The target is a DUF7009 family protein from Dyella, and the sequence used here may be just one domain of it.

Target sequence: MRVQLEGQSLRLRIDENELARLLEGGSADNRTSLPDGHVEMQQVSLSPRIEWRRESTVLHISLPESEVRALSERLPTRDGLQFSLSTPSGETLQIMFDVDVRDSARKRLHKSSGGDVS

The site combines a helix end, a loop and a set of strands. The helix carrying R21, L23 and E24 leads into the loop G25, G26 and S27, where the glycines leave the backbone easy to reach. The strands supply mostly polar side chains, including D29, Q43, S45, S47, R53, E55, H60 and S62, along with L46. Another helix contributes E65.

The binder is a nanobody, numbered sequentially along its chain and not by an antibody scheme.

Starting sequence: QWQLVESGGGLVQAGGSLRLSCTASGFTFSNYNMGWYRQTAGNEREWVAFINSNGLARYADSVKGRFTISRDNAKNTVYLQMNSLKPEDTAVYYCAAGDPYHGLKDEENVKYWGQGTPVTVSS

Predicted starting complex, target first:
Amino acid sequence: MRVQLEGQSLRLRIDENELARLLEGGSADNRTSLPDGHVEMQQVSLSPRIEWRRESTVLHISLPESEVRALSERLPTRDGLQFSLSTPSGETLQIMFDVDVRDSARKRLHKSSGGDVS
Amino acid sequence: QWQLVESGGGLVQAGGSLRLSCTASGFTFSNYNMGWYRQTAGNEREWVAFINSNGLARYADSVKGRFTISRDNAKNTVYLQMNSLKPEDTAVYYCAAGDPYHGLKDEENVKYWGQGTPVTVSS
């Protein structure tokens, strides 16, 4: 999973294998070993509602299953999901979630060259 | 040492209810997917339900609408509420745990097994 944090924007980007794991009730993660010996980890899973929970060094982000499943049914698309979470200070964090479909697009073109050229 | 201890099995009449419990120790329960499998004599174990660390539940088609899986992370316990029980639900029920990367529908993703608790549904 790719994680990009810039100000009050968080982007989560997964591949189609990670998406399949999420839809089956698993998770996708990003792990960074830091020079001070700590490990930072973000973990995405599905839930009934969007949730944000920090537990030790692991940031748990849960996304609504219904919206992720609906996105999965629209693939291949460059569209993603957007969520807004309030902070205690009254700021808003924008969470963007999308699926990298480049591998699926290549496989579809490969199969089409074998039988479907329209 | 890790441990999964099931309880709540027994004998019940068709149409009745049972609640199974499984208490975990020796691993960080809140980070694990928890589930239930069952096995009838002479058959392979079959998946019944699982619940991810965030409360998302999945069910086998044969139990959907009748069984409810839940978890209490503060008590390190997963539950299976079994309603409208049928004779075909007669089995040994196993608690299962796996890491969060995979769902528990595939038995190969189970890391820890309970000893099992027998459930008998009489007609």
């Amino acid at each position: 999973m790719r994680v990009q944090l810039e100000g009050q924007s968080l982007r989560l980007r997964i591949d189609e294998n990670e998406l399949a794991r999420l839809l089956e009730g698993g998770s996708a993660d990003n792990r960074t070993s830091l020079p001070d010996g700590h490990v930072e980890m973000q973990q995405v899973s599905l839930s009934p509602r969007i949730e944000w929970r920090r537990e030790s060094t692991v940031l748990h982000i849960s996304l609504p299953e219904s919206e992720v499943r609906a996105l999965s049914e629209r693939l291949p698309t460059r569209d993603g999901l957007q969520f807004s979470l309030s902070t205690p200070s009254g700021e808003t964090l924008q969470i963007m979630f999308d699926v990298d479909v480049r591998d699926s697009a290549r496989k579809r073109l490969h199969k089409s060259s074998g039988g479907d050229v329209s | 040492q890790w441990q999964l201890v099931e309880s709540g099995g027994g004998l019940v009449q068709a149409g009745g209810s049972l609640r199974l419990s499984c208490t975990a120790s020796g691993f960080t329960f809140s980070n694990y997917n928890m589930g239930w499998y069952r096995q009838t004599a002479g058959n392979e174990r079959e998946w019944v339900a699982f619940i991810n660390s965030n409360g998302l539940a999945r069910y086998a088609d044969s139990v959907k609408g009748r069984f409810t899986i839940s978890r209490d992370n503060a008590k390190n316990t997963v539950y299976l509420q079994m309603n409208s029980l049928k004779p075909e639900d007669t089995a040994v029920y196993y608690c299962a745990a796996g890491d969060p990367y995979h769902g528990l529908k595939d038995e190969e993703n189970v890391k820890y097994w309970g000893q099992g608790t027998p459930v008998t549904v009489s007609s």

Each mutant is built on the running best and compared with it. All structures and changes in binding described here come from computation, and none has been measured.

## Mutant 1: N33L

In the binder's CDR1, N33 hydrogen-bonds to the backbone of target G25. With leucine in its place, the mutant ranks worse than the start. It cannot be placed reliably on the target, so its contacts are unknown. Leucine is close to asparagine in size but has no polar group, which suggests that the amide matters here.

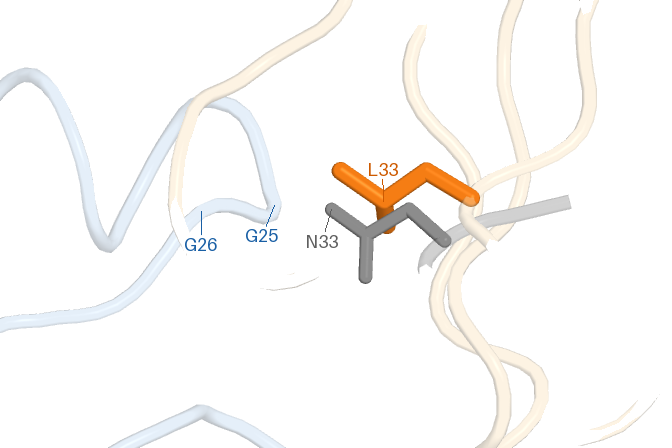
N33L beside target G25 and G26, with the old side chain in gray, the new one in orange and the target's residues in blue. Here and below, any dashes link polar atoms that lie close in one sampled model; some don't hold up in repeat predictions, and the text doesn't count them.

## Mutant 2: N31S/A57T

Binder N31 in CDR1 only grazes target E55 and H60, and A57 in CDR2 makes no lasting contact. The double replacement ranks worse. No dependable model of the complex emerges, and the loss cannot be assigned to either change.

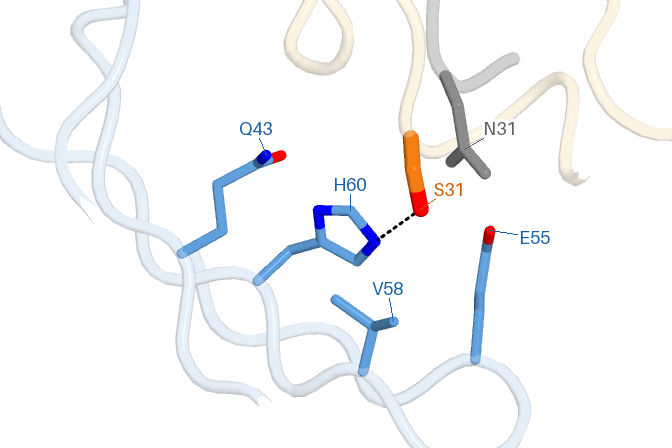
N31S with target Q43, E55, V58 and H60.

## Mutant 3: T28I

This replacement puts isoleucine at binder T28, a CDR1 residue with no consistent partner on the target. The ranking stays about the same, and the start remains the running best. The mutant's placement is uncertain, but the result fits a position outside the interface.

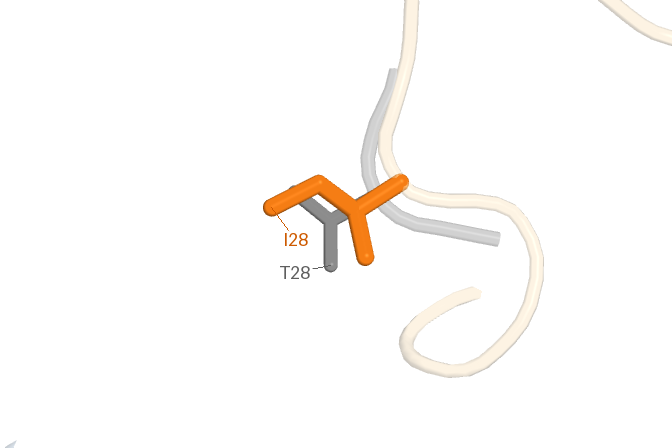
T28I, with no target residue near enough to be drawn.

## Mutant 4: R58F

Binder R58 in CDR2 hydrogen-bonds to the backbone of target L23 and forms a salt bridge with E65, while lying close to the positive charge of target R69. With phenylalanine there, the mutant ranks far better and becomes the running best.

F58 rests against target E24 and G25. Contacts also shift elsewhere: binder N54 gives up its hydrogen bond to target R53, gains bonds to S62 and the L46 backbone, and settles against S47. Binder L56 loses contact with target S47, and binder Y101 loses its hydrogen bond to D29. A flat ring probably suits the exposed surface at G25, and it also removes the repulsion from R69. A salt bridge can be worth giving up when its charge has an unfavorable neighbor.

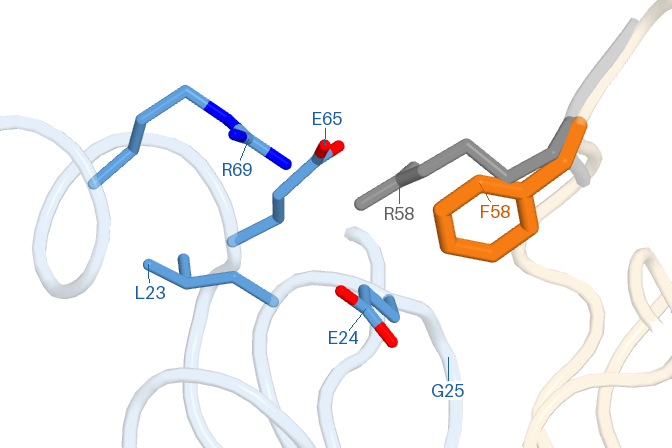
R58F among target L23, E24, G25, E65 and R69.

## Mutant 5: H102L

In CDR3, binder H102 lies against target R21. Exchanging it for leucine gives a mutant that ranks far worse than the running best, with no trustworthy binding geometry. One possible reason is that a flat, polar ring suits the arginine in a way that a branched hydrocarbon does not.

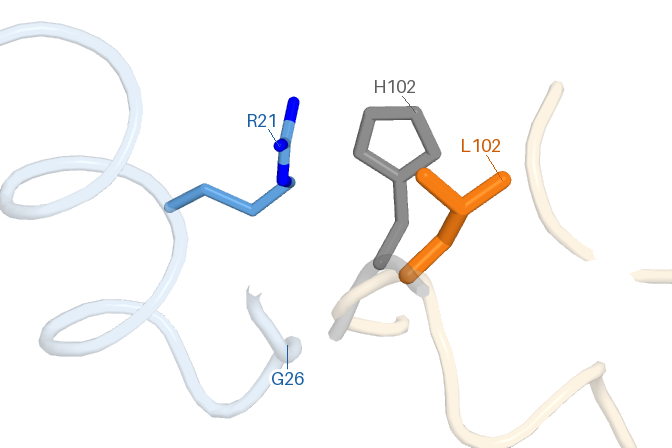
H102L near target R21 and G26.

## Mutant 6: N31Y

In the running best, binder N31 hydrogen-bonds to target E55. Tyrosine at this position ranks worse. The new side chain merely brushes target Q43, so the larger residue appears to give up a polar contact without gaining useful packing.

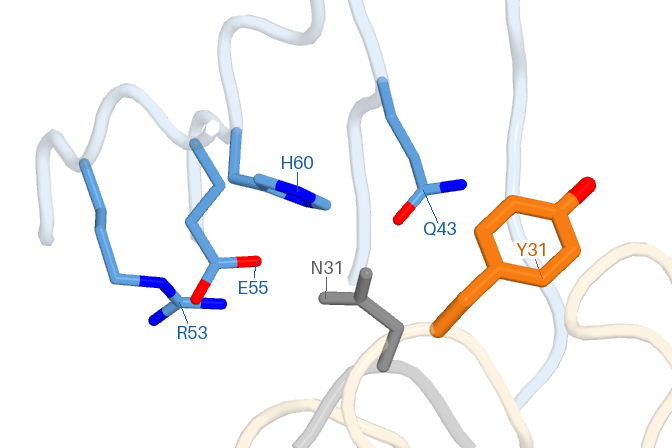
N31Y with target Q43, R53, E55 and H60.

## Mutant 7: H102D

Aspartate replaces binder H102, setting a negative charge where the ring meets target R21. The mutant ranks worse, even though D102 forms a salt bridge with R21. Together with the leucine result, this suggests that histidine's shape and polarity serve better than either hydrophobicity or opposite charge alone. An ion pair must also repay the cost of stripping water from both charges.

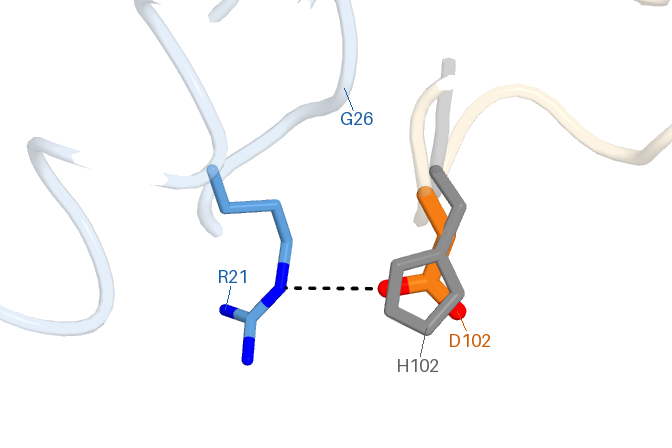
H102D near target R21 and G26.

## Mutant 8: N33H

Here histidine takes the place of binder N33, the partner of the target G25 backbone. It ranks far worse, and the complex cannot be modelled with confidence. Histidine can form hydrogen bonds, but its ring may be too bulky or wrongly angled so close to the target's loop.

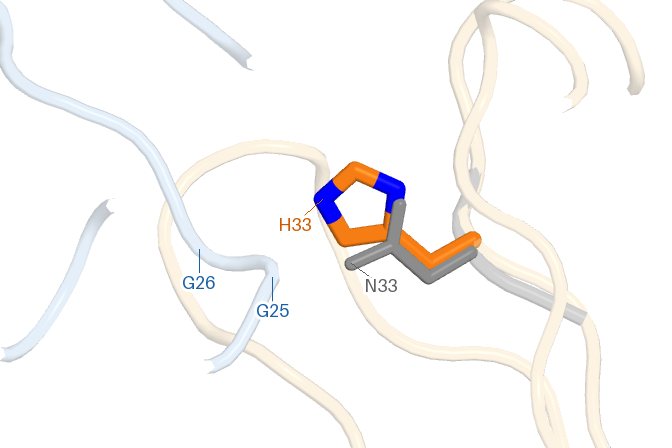
N33H beside target G25 and G26.

## Mutant 9: N31H/F58L

Two binder contacts are altered together: the hydrogen bond from N31 to target E55, and the packing of F58 over target E24 and G25. The pair ranks far worse.

H31 still bonds to E55, while L58 reaches E24 but no longer G25. The bonds from binder N33 to the G25 backbone and from binder N54 to the L46 backbone disappear, as does the contact of binder Y101 with D29. Losing the ring over G25 is a plausible cause, although neither replacement is tested alone.

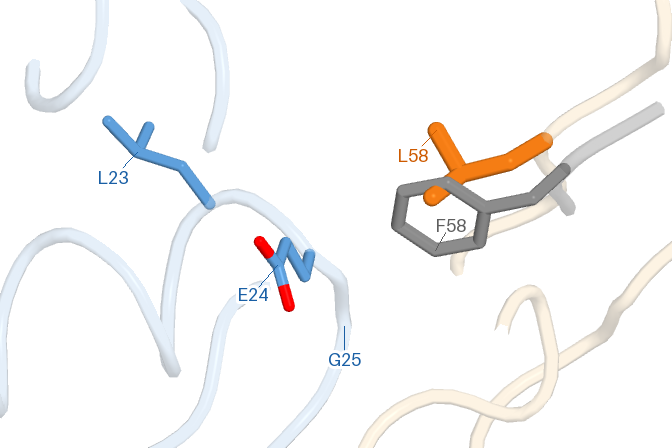
F58L with target L23, E24 and G25.

## Mutant 10: N52Y

Binder N52 in CDR2 hydrogen-bonds to the backbone of target L46. The tyrosine mutant ranks far worse. Its contacts cannot be read with any certainty, but a large ring probably does not fit where a short amide approaches the target's main chain.

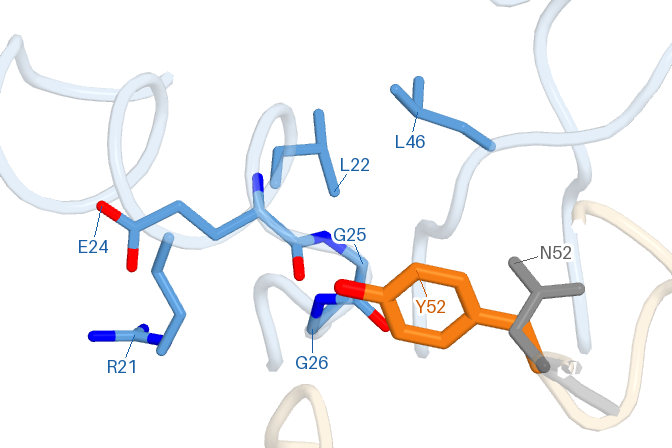
N52Y laid onto the earlier design's pose, with target R21, L22, E24, G25, G26 and L46.

## Mutant 11: N52F

Phenylalanine, which lacks tyrosine's hydroxyl, now replaces binder N52 at its bond to the L46 backbone. This mutant also ranks far worse and has no reliable placement. The hydroxyl is therefore unlikely to be the main problem, since both rings add bulk and remove the amide.

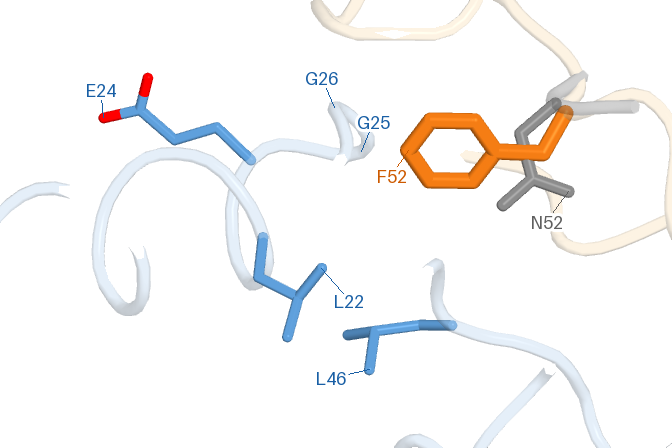
N52F laid onto the earlier design's pose, with target L22, E24, G25, G26 and L46.

## Mutant 12: N33Q

Glutamine keeps the amide that binder N33 offers to the target G25 backbone and lengthens the side chain by one methylene. The result ranks far worse. Q33 still makes the hydrogen bond, so the contacts do not explain the drop. Across leucine, histidine and glutamine, the likeliest reading is that this position needs both asparagine's chemistry and its short reach.

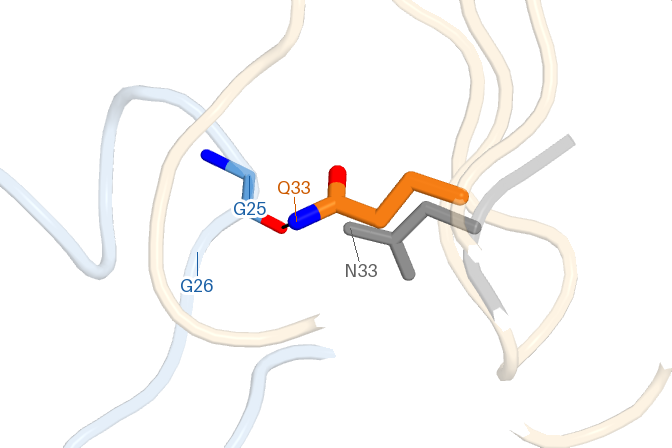
N33Q beside target G25 and G26.

## Mutant 13: N52L

Leucine is a nonpolar replacement of similar size for binder N52, which bonds to the target L46 backbone. It ranks far worse, and its position on the target is unresolved. Bulk alone now seems an incomplete explanation. All three replacements at this position remove the amide, which points to the backbone hydrogen bond.

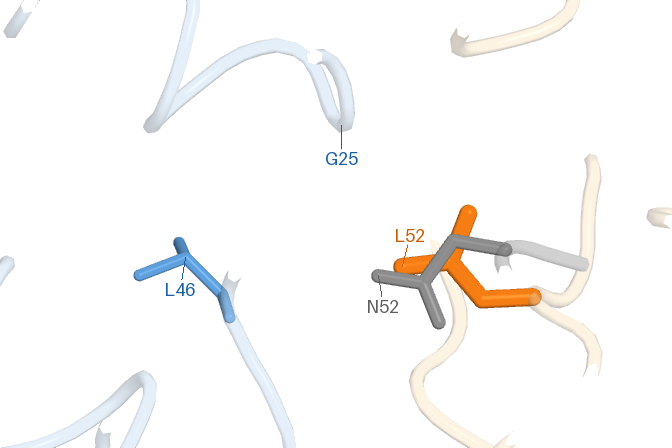
N52L with target G25 and L46.

## Mutant 14: Y101Q/K111A

In CDR3, binder Y101 hydrogen-bonds to target R21, lies against R21 and D29, and pairs its backbone with that of S27. Binder K111 has no persistent contact. Replacing both gives a mutant that ranks worse.

Q101 keeps the backbone pairing and the D29 contact but loses R21, and A111 remains out of steady contact. The missing R21 interactions are the likely cost, though an indirect effect of K111A cannot be excluded.

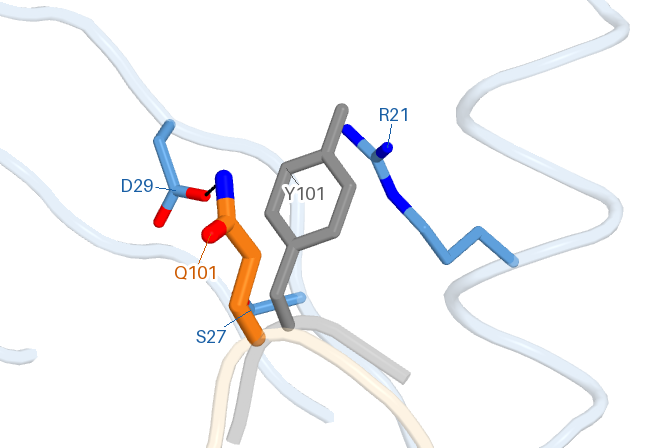
Y101Q with target R21, S27 and D29.

## Mutant 15: N54S/P100T

Binder N54 in CDR2 hydrogen-bonds to target S45, S62 and the L46 backbone, and touches S47. Binder P100 in CDR3 holds target S27 through its own backbone. This mutant ranks better and becomes the running best.

S54 keeps the contacts with S45, S62 and S47, though not the bond to L46. T100 preserves the backbone bonds, adds side-chain hydrogen bonds to S27 and Q43, and sits against Q43. Elsewhere, binder S30 bonds to target E55 and binder N31 to H60, while binder Y101 loses contact with D29. Small hydroxyl side chains plausibly suit this polar surface, but the gain cannot be divided between the two replacements.

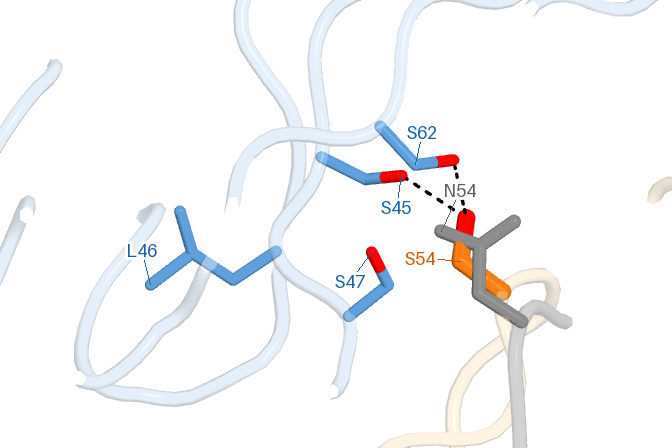
N54S among target S45, L46, S47 and S62.

## What this target wants from a binder

The best design overall carries N54S/R58F/P100T. It ranks far better than the start, and its interface is predicted with moderate confidence.

Final sequence: QWQLVESGGGLVQAGGSLRLSCTASGFTFSNYNMGWYRQTAGNEREWVAFINSSGLAFYADSVKGRFTISRDNAKNTVYLQMNSLKPEDTAVYYCAAGDTYHGLKDEENVKYWGQGTPVTVSS

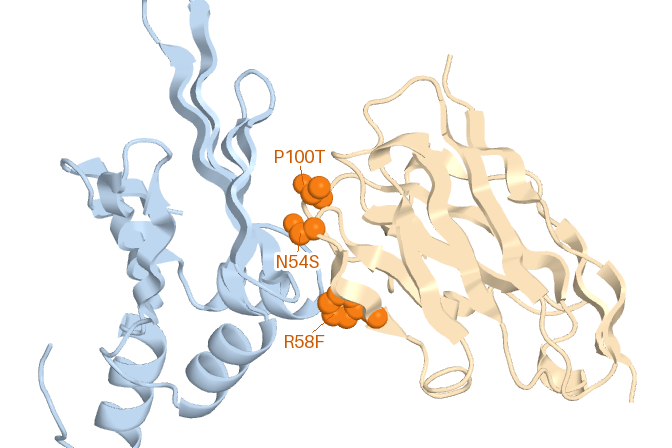
The whole final complex, with the target in pale blue, the binder in pale orange and the side chains that differ from the start as orange spheres.

The predictions favor a binder that fits closely around the target's glycine loop and the neighboring strand. The clearest gain comes from phenylalanine at binder position 58, which covers target E24 and G25, with binder F50 also meeting G25. Asparagine is preferred at binder positions 33 and 52, where short amides reach the backbones of target G25 and L46.

Toward the polar strands and target S27, the predictions favor small hydrogen-bonding side chains on the binder: N31, and S54 and T100 taken as a pair. Near target R21 they favor keeping the rings of binder Y101 and H102, although Y101 is changed only alongside another residue and H102 is not among the final model's contacts.

The predictions argue against arginine at binder position 58 beside target R69, aromatic or nonpolar residues at 52, longer, bulkier or nonpolar residues at 33, tyrosine at 31, and leucine or aspartate at 102. On this surface, a modelled hydrogen bond or salt bridge does not by itself ensure a better ranking, and the shape of the side chain that makes it appears to matter too.